User: The target is the ribosomal processing cysteine protease Prp from Bacillota.

Target sequence: MIDITVMDGDKGYKSLKCAGHADYDEYGKDVVCSAVSMLVINTVNGIEKLTDTVLKVTNSNSKDGMLEVVFPNETGKDATLLIDSMILGIKNVIKQYGDGFVSLKIV

Starting antibody Fv: VH: EVQLVESGGVLVKPGGSLKLSCAASGFSFETHSMSWVRQTPEKRLEWVATIMHVGIITYYTDDVKGRFTVSRDNARNNLFLQMSHLRSEDTGIYYCSRSRTASYFRFWGRGTTLTVSS VL: DIQMTQSPTSLSVSVGETVTITCRISENVYNELAWYQQKEGKSPQLLVYAADELKDGVPSRFSGSGSGTQYSLKINSLQSEDFGNYYCQHYEDFPFTFGGGTKVEIK

Predicted complex (target, then binder):
Amino acid sequence: MIDITVMDGDKGYKSLKCAGHADYDEYGKDVVCSAVSMLVINTVNGIEKLTDTVLKVTNSNSKDGMLEVVFPNETGKDATLLIDSMILGIKNVIKQYGDGFVSLKIV
Amino acid sequence: EVQLVESGGVLVKPGGSLKLSCAASGFSFETHSMSWVRQTPEKRLEWVATIMHVGIITYYTDDVKGRFTVSRDNARNNLFLQMSHLRSEDTGIYYCSRSRTASYFRFWGRGTTLTVSS
Amino acid sequence: DIQMTQSPTSLSVSVGETVTITCRISENVYNELAWYQQKEGKSPQLLVYAADELKDGVPSRFSGSGSGTQYSLKINSLQSEDFGNYYCQHYEDFPFTFGGGTKVEIK
């Protein structure tokens, strides 16, 4: 189960946390993990390289499937759009592979 | 403190036009999606329209497509709903609300009342 | 459109009683479900989002639960200020829809 949590704020998003592994069968788990990992990593890299939003990686452990990123000043307009695009993609993965593999919560 | 103040609701005859406004303060307006929700005289709640923070992407409930246009002025923190070809079933209290991509409505304005009647 | 069936339509209860309001939904909304309270003459107010997350400042006697196509709002030891109308709302995708409402009134 991959659990994705996005924390919303008054100015923009405050943080993004991705934790766990997909429990798809052996042949399928790489597809779900790859799809989710690409969406999350591309979004974090895009925010860092293409926007003026400050981010800090507060936890990163590929063995435990853990990534935690905070936005101390919250996301600006462009970074907010990138996170919105990531959320759209994650919702599509959940619809395609079922909600038993990936969960998304926006708090 | 987040504040949302709707205005412009009046009595209008069927077929008429009207523009509602919502003044927003206390948050970064330009990074939030904004929505209109109406409450009918029967107390039912109906989502009407959402405009994304970039101001190009809009969504409408089917009943209002082609008749209502949602817009925003990020420089003045204003949300608008331009309504035309009004019908009696458009009668209600219109609220504006702040949202993000997830459109649960955390903050609601006080509402402005539109009555469409002969 | 996603159909939202809220029950009961009304409740007549005394202060101190426990109430449960149910929202049945025509499709899985993946816990993207909110509950609102509306007191007479006031705007709706958010109580619960993400099915079970309590909005800050909402009393702990309120709780949300459920998954898939069925969700519930529970009010433990109802207080005099809790009388009013309650609505569920899904936000899984456009168009968003609300339940028909539940009136909670003094016995």

All structures and outcomes here are computed predictions, with nothing measured in a lab.

With H: and L: marking the antibody's heavy and light chains, target residues unprefixed, and each chain numbered sequentially, what does H:F107Y/L:Y30R do?

Reply: Predicted binding is unchanged. In CDR-L1, L:Y30 lies against I94, K95 and D99; arginine gives up K95 but forms a salt bridge with D99, possibly an even trade. In CDR-H3, H:107 only grazes D10 with either ring. The starting design remains the parent, the best so far on which changes are made.

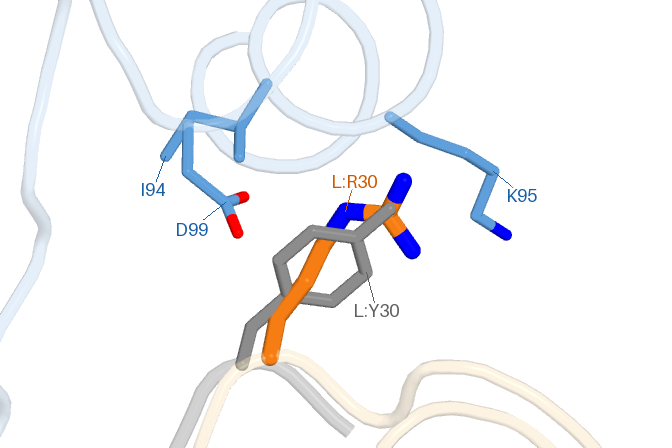
L:Y30R beside I94, K95 and D99, with the old side chain gray, the new one orange and target residues blue. The close-ups each come from a single predicted structure, whose polar contacts are dashed; only those that persist from model to model count as bonds in the text.

User: What about L:D52S/L:Y91S?

Reply: The calculation has no real preference, so the parent stays. Serine at L:52 in CDR-L2 loses the salt bridge to K105, while L:91 in CDR-L3 goes from no stable contact to brushing K91. That bridge seems dispensable, at least in this pairing.

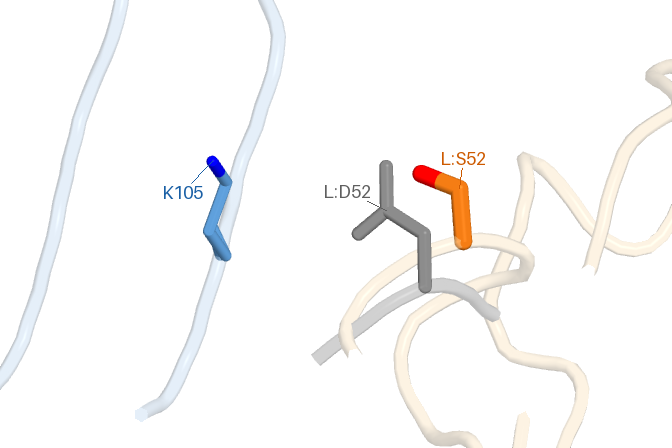
L:D52S with target residue K105.

User: And L:E53R?

Reply: This design is predicted to bind far more weakly. L:E53 in CDR-L2 rests against V107 and forms a salt bridge with K105. The arginine version cannot be placed reliably on the target, but repulsion from K105 is a plausible cause.

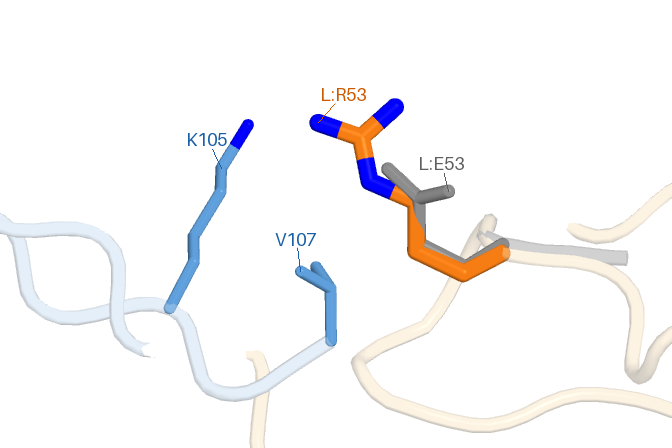
L:E53R near K105 and V107.

User: How does H:S28A fare?

Reply: Predicted binding stays about level, and the change is not kept. Alanine preserves this CDR-H1 position's contact with K11 and shows a backbone hydrogen bond to D10, which needs no serine hydroxyl.

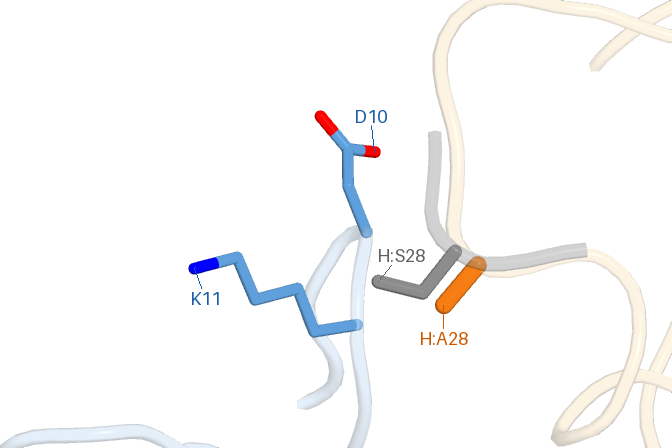
H:S28A alongside D10 and K11.

User: What does H:F107Y do alone?

Reply: It leaves predicted binding unchanged, and the parent stands. Either ring just skims D10, giving the added hydroxyl little to do. This suggests that L:Y30R was also roughly neutral in the first design.

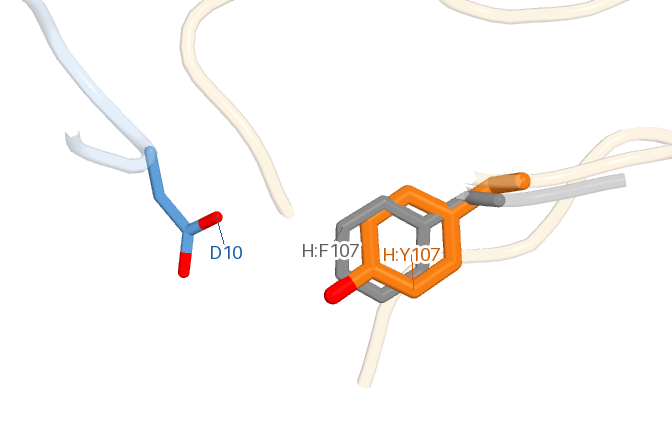
H:F107Y with target residue D10.

User: What happens with L:A50L/L:D52Y?

Reply: The pair is strongly disfavored by the calculation. In the parent, both CDR-L2 residues meet K105, L:A50 by close contact and L:D52 by a salt bridge. No dependable arrangement emerges for the new complex. Larger side chains may crowd this target strand, though neither can be blamed alone.

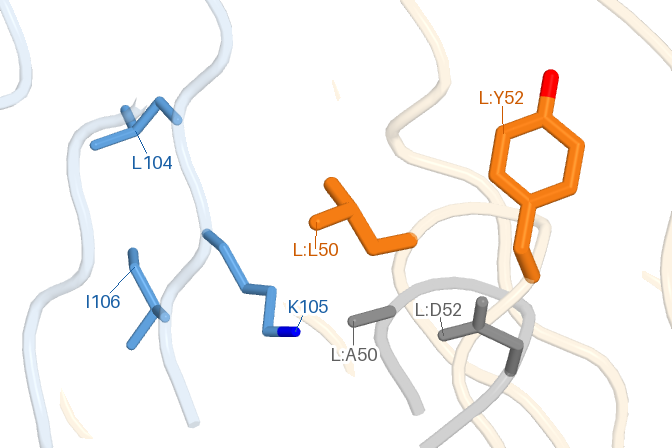
L:A50L/L:D52Y by target residues L104, K105 and I106.

User: And H:A102L?

Reply: Predicted binding is improved, making this the new parent. In CDR-H3, alanine hardly reaches I106, whereas leucine settles against the target's L88 and makes a backbone hydrogen bond to K91. Nearby, H:T101 gains a hydrogen bond to D84, and H:Y104 gains one to the I106 backbone. The larger hydrophobic side chain probably seats the loop better against the helix.

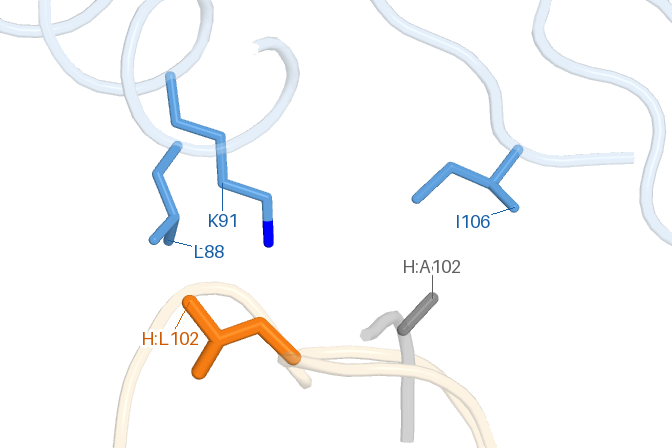
H:A102L among target residues L88, K91 and I106.

User: What does H:F27W/L:D52L do to that parent?

Reply: It is predicted to weaken binding and is dropped. Tryptophan in CDR-H1 touches D10 as phenylalanine does, while L:L52 loses the K105 salt bridge. Other contacts shift: H:H32 and H:R98 gain bonds to D8, H:T31 trades K77 for K11, and H:R100 loses its hydrogen bond to G9. Since losing the bridge was tolerated with serine, that alone may not explain the result.

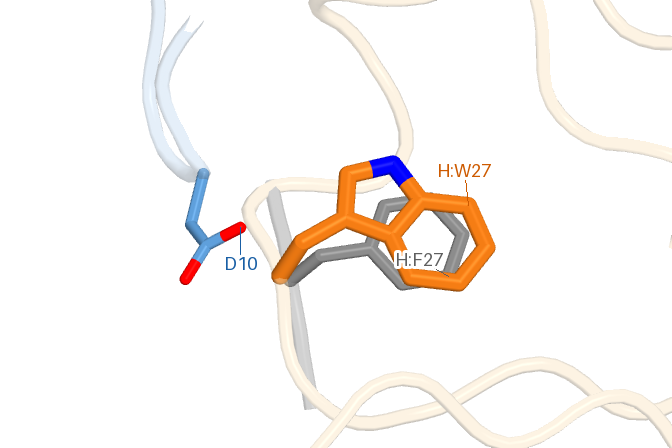
H:F27W next to D10.

User: How about H:G26R/L:Y30K?

Reply: Predicted binding is reduced. H:G26 in CDR-H1 brushes D10, but arginine finds no lasting partner. Lysine at L:30 keeps I94 and D99 and loses K95, without the salt bridge that arginine made there. H:L102 also moves from L88 to K91, and the bridge from L:D52 to K105 disappears. Either change could be responsible.

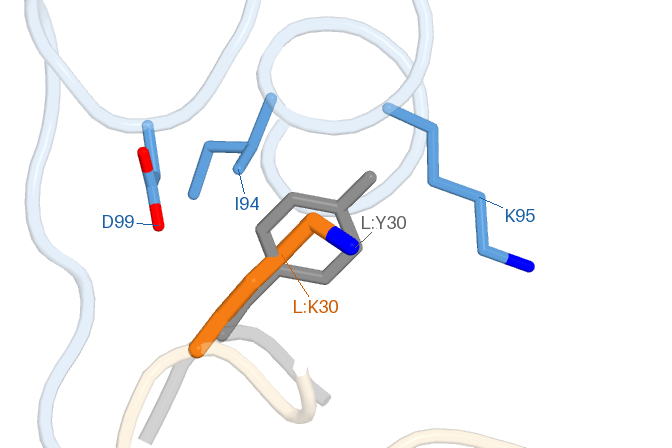
L:Y30K with I94, K95 and D99.

User: What comes of H:T101K?

Reply: The calculation disfavors it heavily. Threonine sits against D84 and hydrogen bonds to it, while the lysine design yields no trustworthy structure of the complex. Lysine might seem a natural partner for aspartate, but it may be too long, or too costly to bury, at this CDR-H3 site.

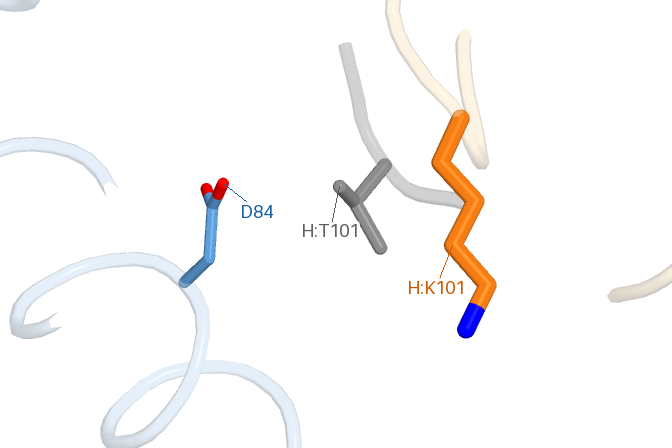
H:T101K beside D84.

User: And H:H53Q/L:E32D?

Reply: This design is predicted to bind more weakly. In CDR-H2, H:53 exchanges contact with the target's L81 for a hydrogen bond to D84, while H:T101 loses its own bond to D84 and H:H32 loses packing against D10. In CDR-L1, the shorter aspartate retains the K91 salt bridge but no longer lies along that lysine. Lost packing may outweigh the new bond.

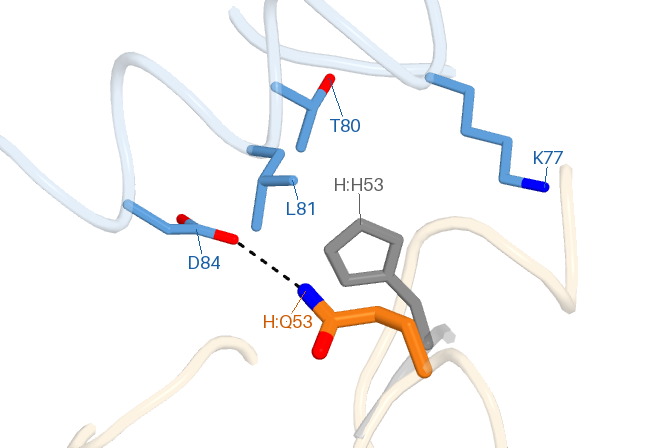
H:H53Q with K77, T80, L81 and D84 of the target.

User: What is the effect of H:E30W?

Reply: It is predicted to weaken binding. The CDR-H1 glutamate only just reaches K77, and tryptophan makes no consistent contact. Neighboring H:T31 loses K77, although H:L102 gains contact with K91. Removing a negative charge near a lysine, or disturbing the loop with a bulky ring, could explain the cost.

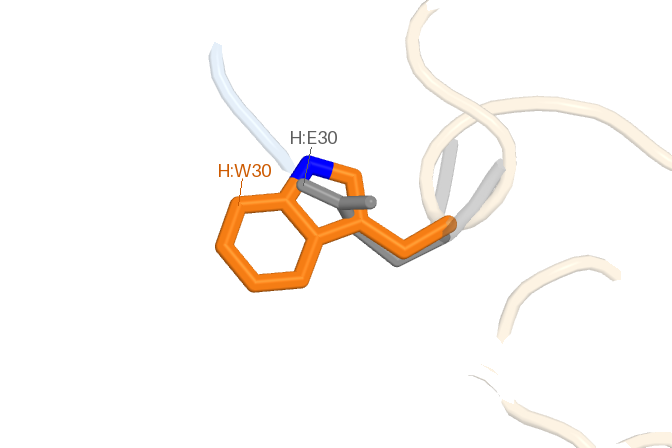
H:E30W, with no target residue near enough to show.

User: How does H:S28N compare with the parent?

Reply: Predicted binding is reduced. Asparagine keeps serine's contacts with D10 and K11 and adds a hydrogen bond to the K11 backbone. However, H:T101 loses its bond to D84 and H:L102 leaves L88. Given that alanine was tolerated earlier, a larger residue here may shift how the heavy chain sits.

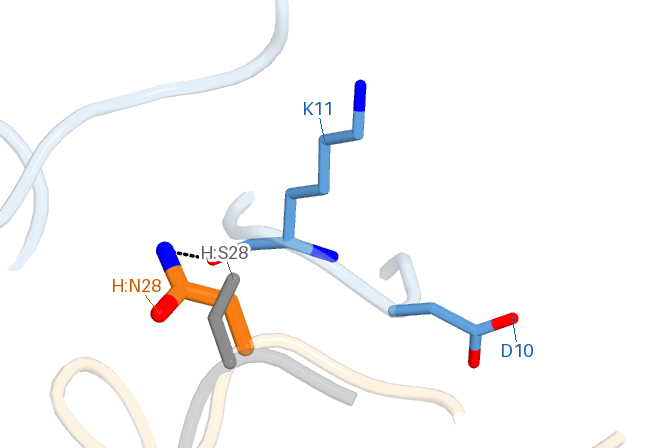
H:S28N next to D10 and K11.

User: What about H:T101V/L:E32D?

Reply: The pair is predicted to strengthen binding, and both changes join H:A102L in the parent. Valine gives up threonine's hydrogen bond but still touches D84 and now reaches I87 and L88. L:D32 keeps the K91 salt bridge with less packing, H:L102 gains contact with K91, and H:R100 loses a hydrogen bond to G12. A compact, hydrophobic site at H:101 would fit both this result and the lysine one, though neither change is tested alone.

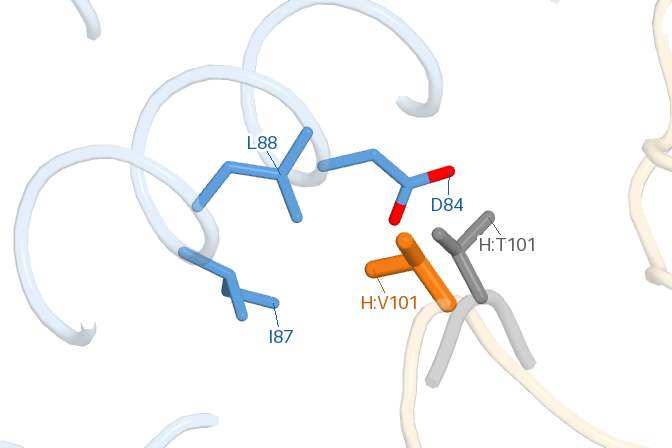
H:T101V with target residues D84, I87 and L88.

User: And H:T58K?

Reply: Predicted binding is essentially the same, so the parent is retained. Neither side chain at this CDR-H2 position holds a contact with the target.

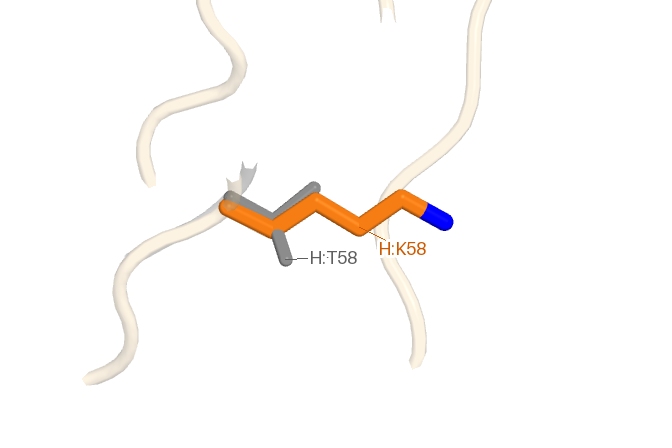
H:T58K, with no target residue within drawing range.

User: What does H:I56S/L:E92V do?

Reply: It is favored by the calculation and becomes the parent. H:56 in CDR-H2 has no stable target contact before or after. In CDR-L3, valine replaces a salt bridge to K95 with glancing contacts to K91 and K95, and L:Y30 loses its contact with D99. These contacts do not explain the gain, and the two changes cannot be separated.

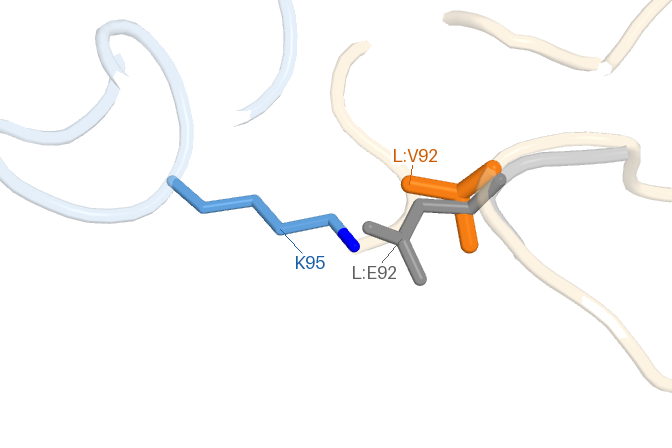
L:E92V near K95.

User: Which design comes out best overall?

Reply: The one carrying H:I56S/H:T101V/H:A102L/L:E32D/L:E92V, which is predicted to bind far more tightly than the start, with a confidently modelled interface.

Its sequence: VH: EVQLVESGGVLVKPGGSLKLSCAASGFSFETHSMSWVRQTPEKRLEWVATIMHVGSITYYTDDVKGRFTVSRDNARNNLFLQMSHLRSEDTGIYYCSRSRVLSYFRFWGRGTTLTVSS VL: DIQMTQSPTSLSVSVGETVTITCRISENVYNDLAWYQQKEGKSPQLLVYAADELKDGVPSRFSGSGSGTQYSLKINSLQSEDFGNYYCQHYVDFPFTFGGGTKVEIK

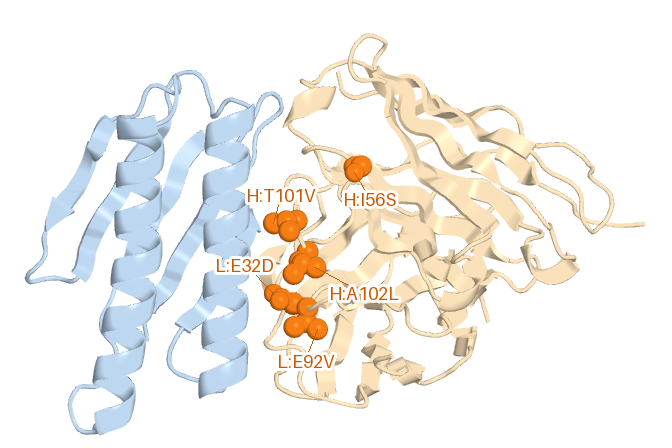
The whole final complex, with the target pale blue, the antibody pale orange and side chains that differ from the start as orange spheres.

User: What does this target want from a binder?

Reply: The predictions favor hydrophobic CDR-H3 residues against the helix spanning D84 to K91. Leucine at H:102 has the clearest support, while compact valine at H:101 is favored together with L:E32D. H:H53 and H:V54 cover nearby L81, and H:Y104 holds I106.

Around that center, the favored design matches charges: H:R98 and H:R100 pair with D10 and D8, and acidic L:D32, L:D93 and L:E53 meet K91, K95 and K105. The bridges from L:D52 and L:E92 appear expendable in the pairings with L:Y91S and H:I56S, respectively. L:Y30 lies over I94 and K95, and CDR-H1 hydrogen bonds to the backbone from G9 to K11, with a small residue preferred at H:28.

The predictions argue most strongly against arginine at L:53, lysine at H:101, and combined bulk at L:50 and L:52. They also disfavor tryptophan at H:30 and asparagine at H:28, where an extra hydrogen bond comes with lost contacts at the helix.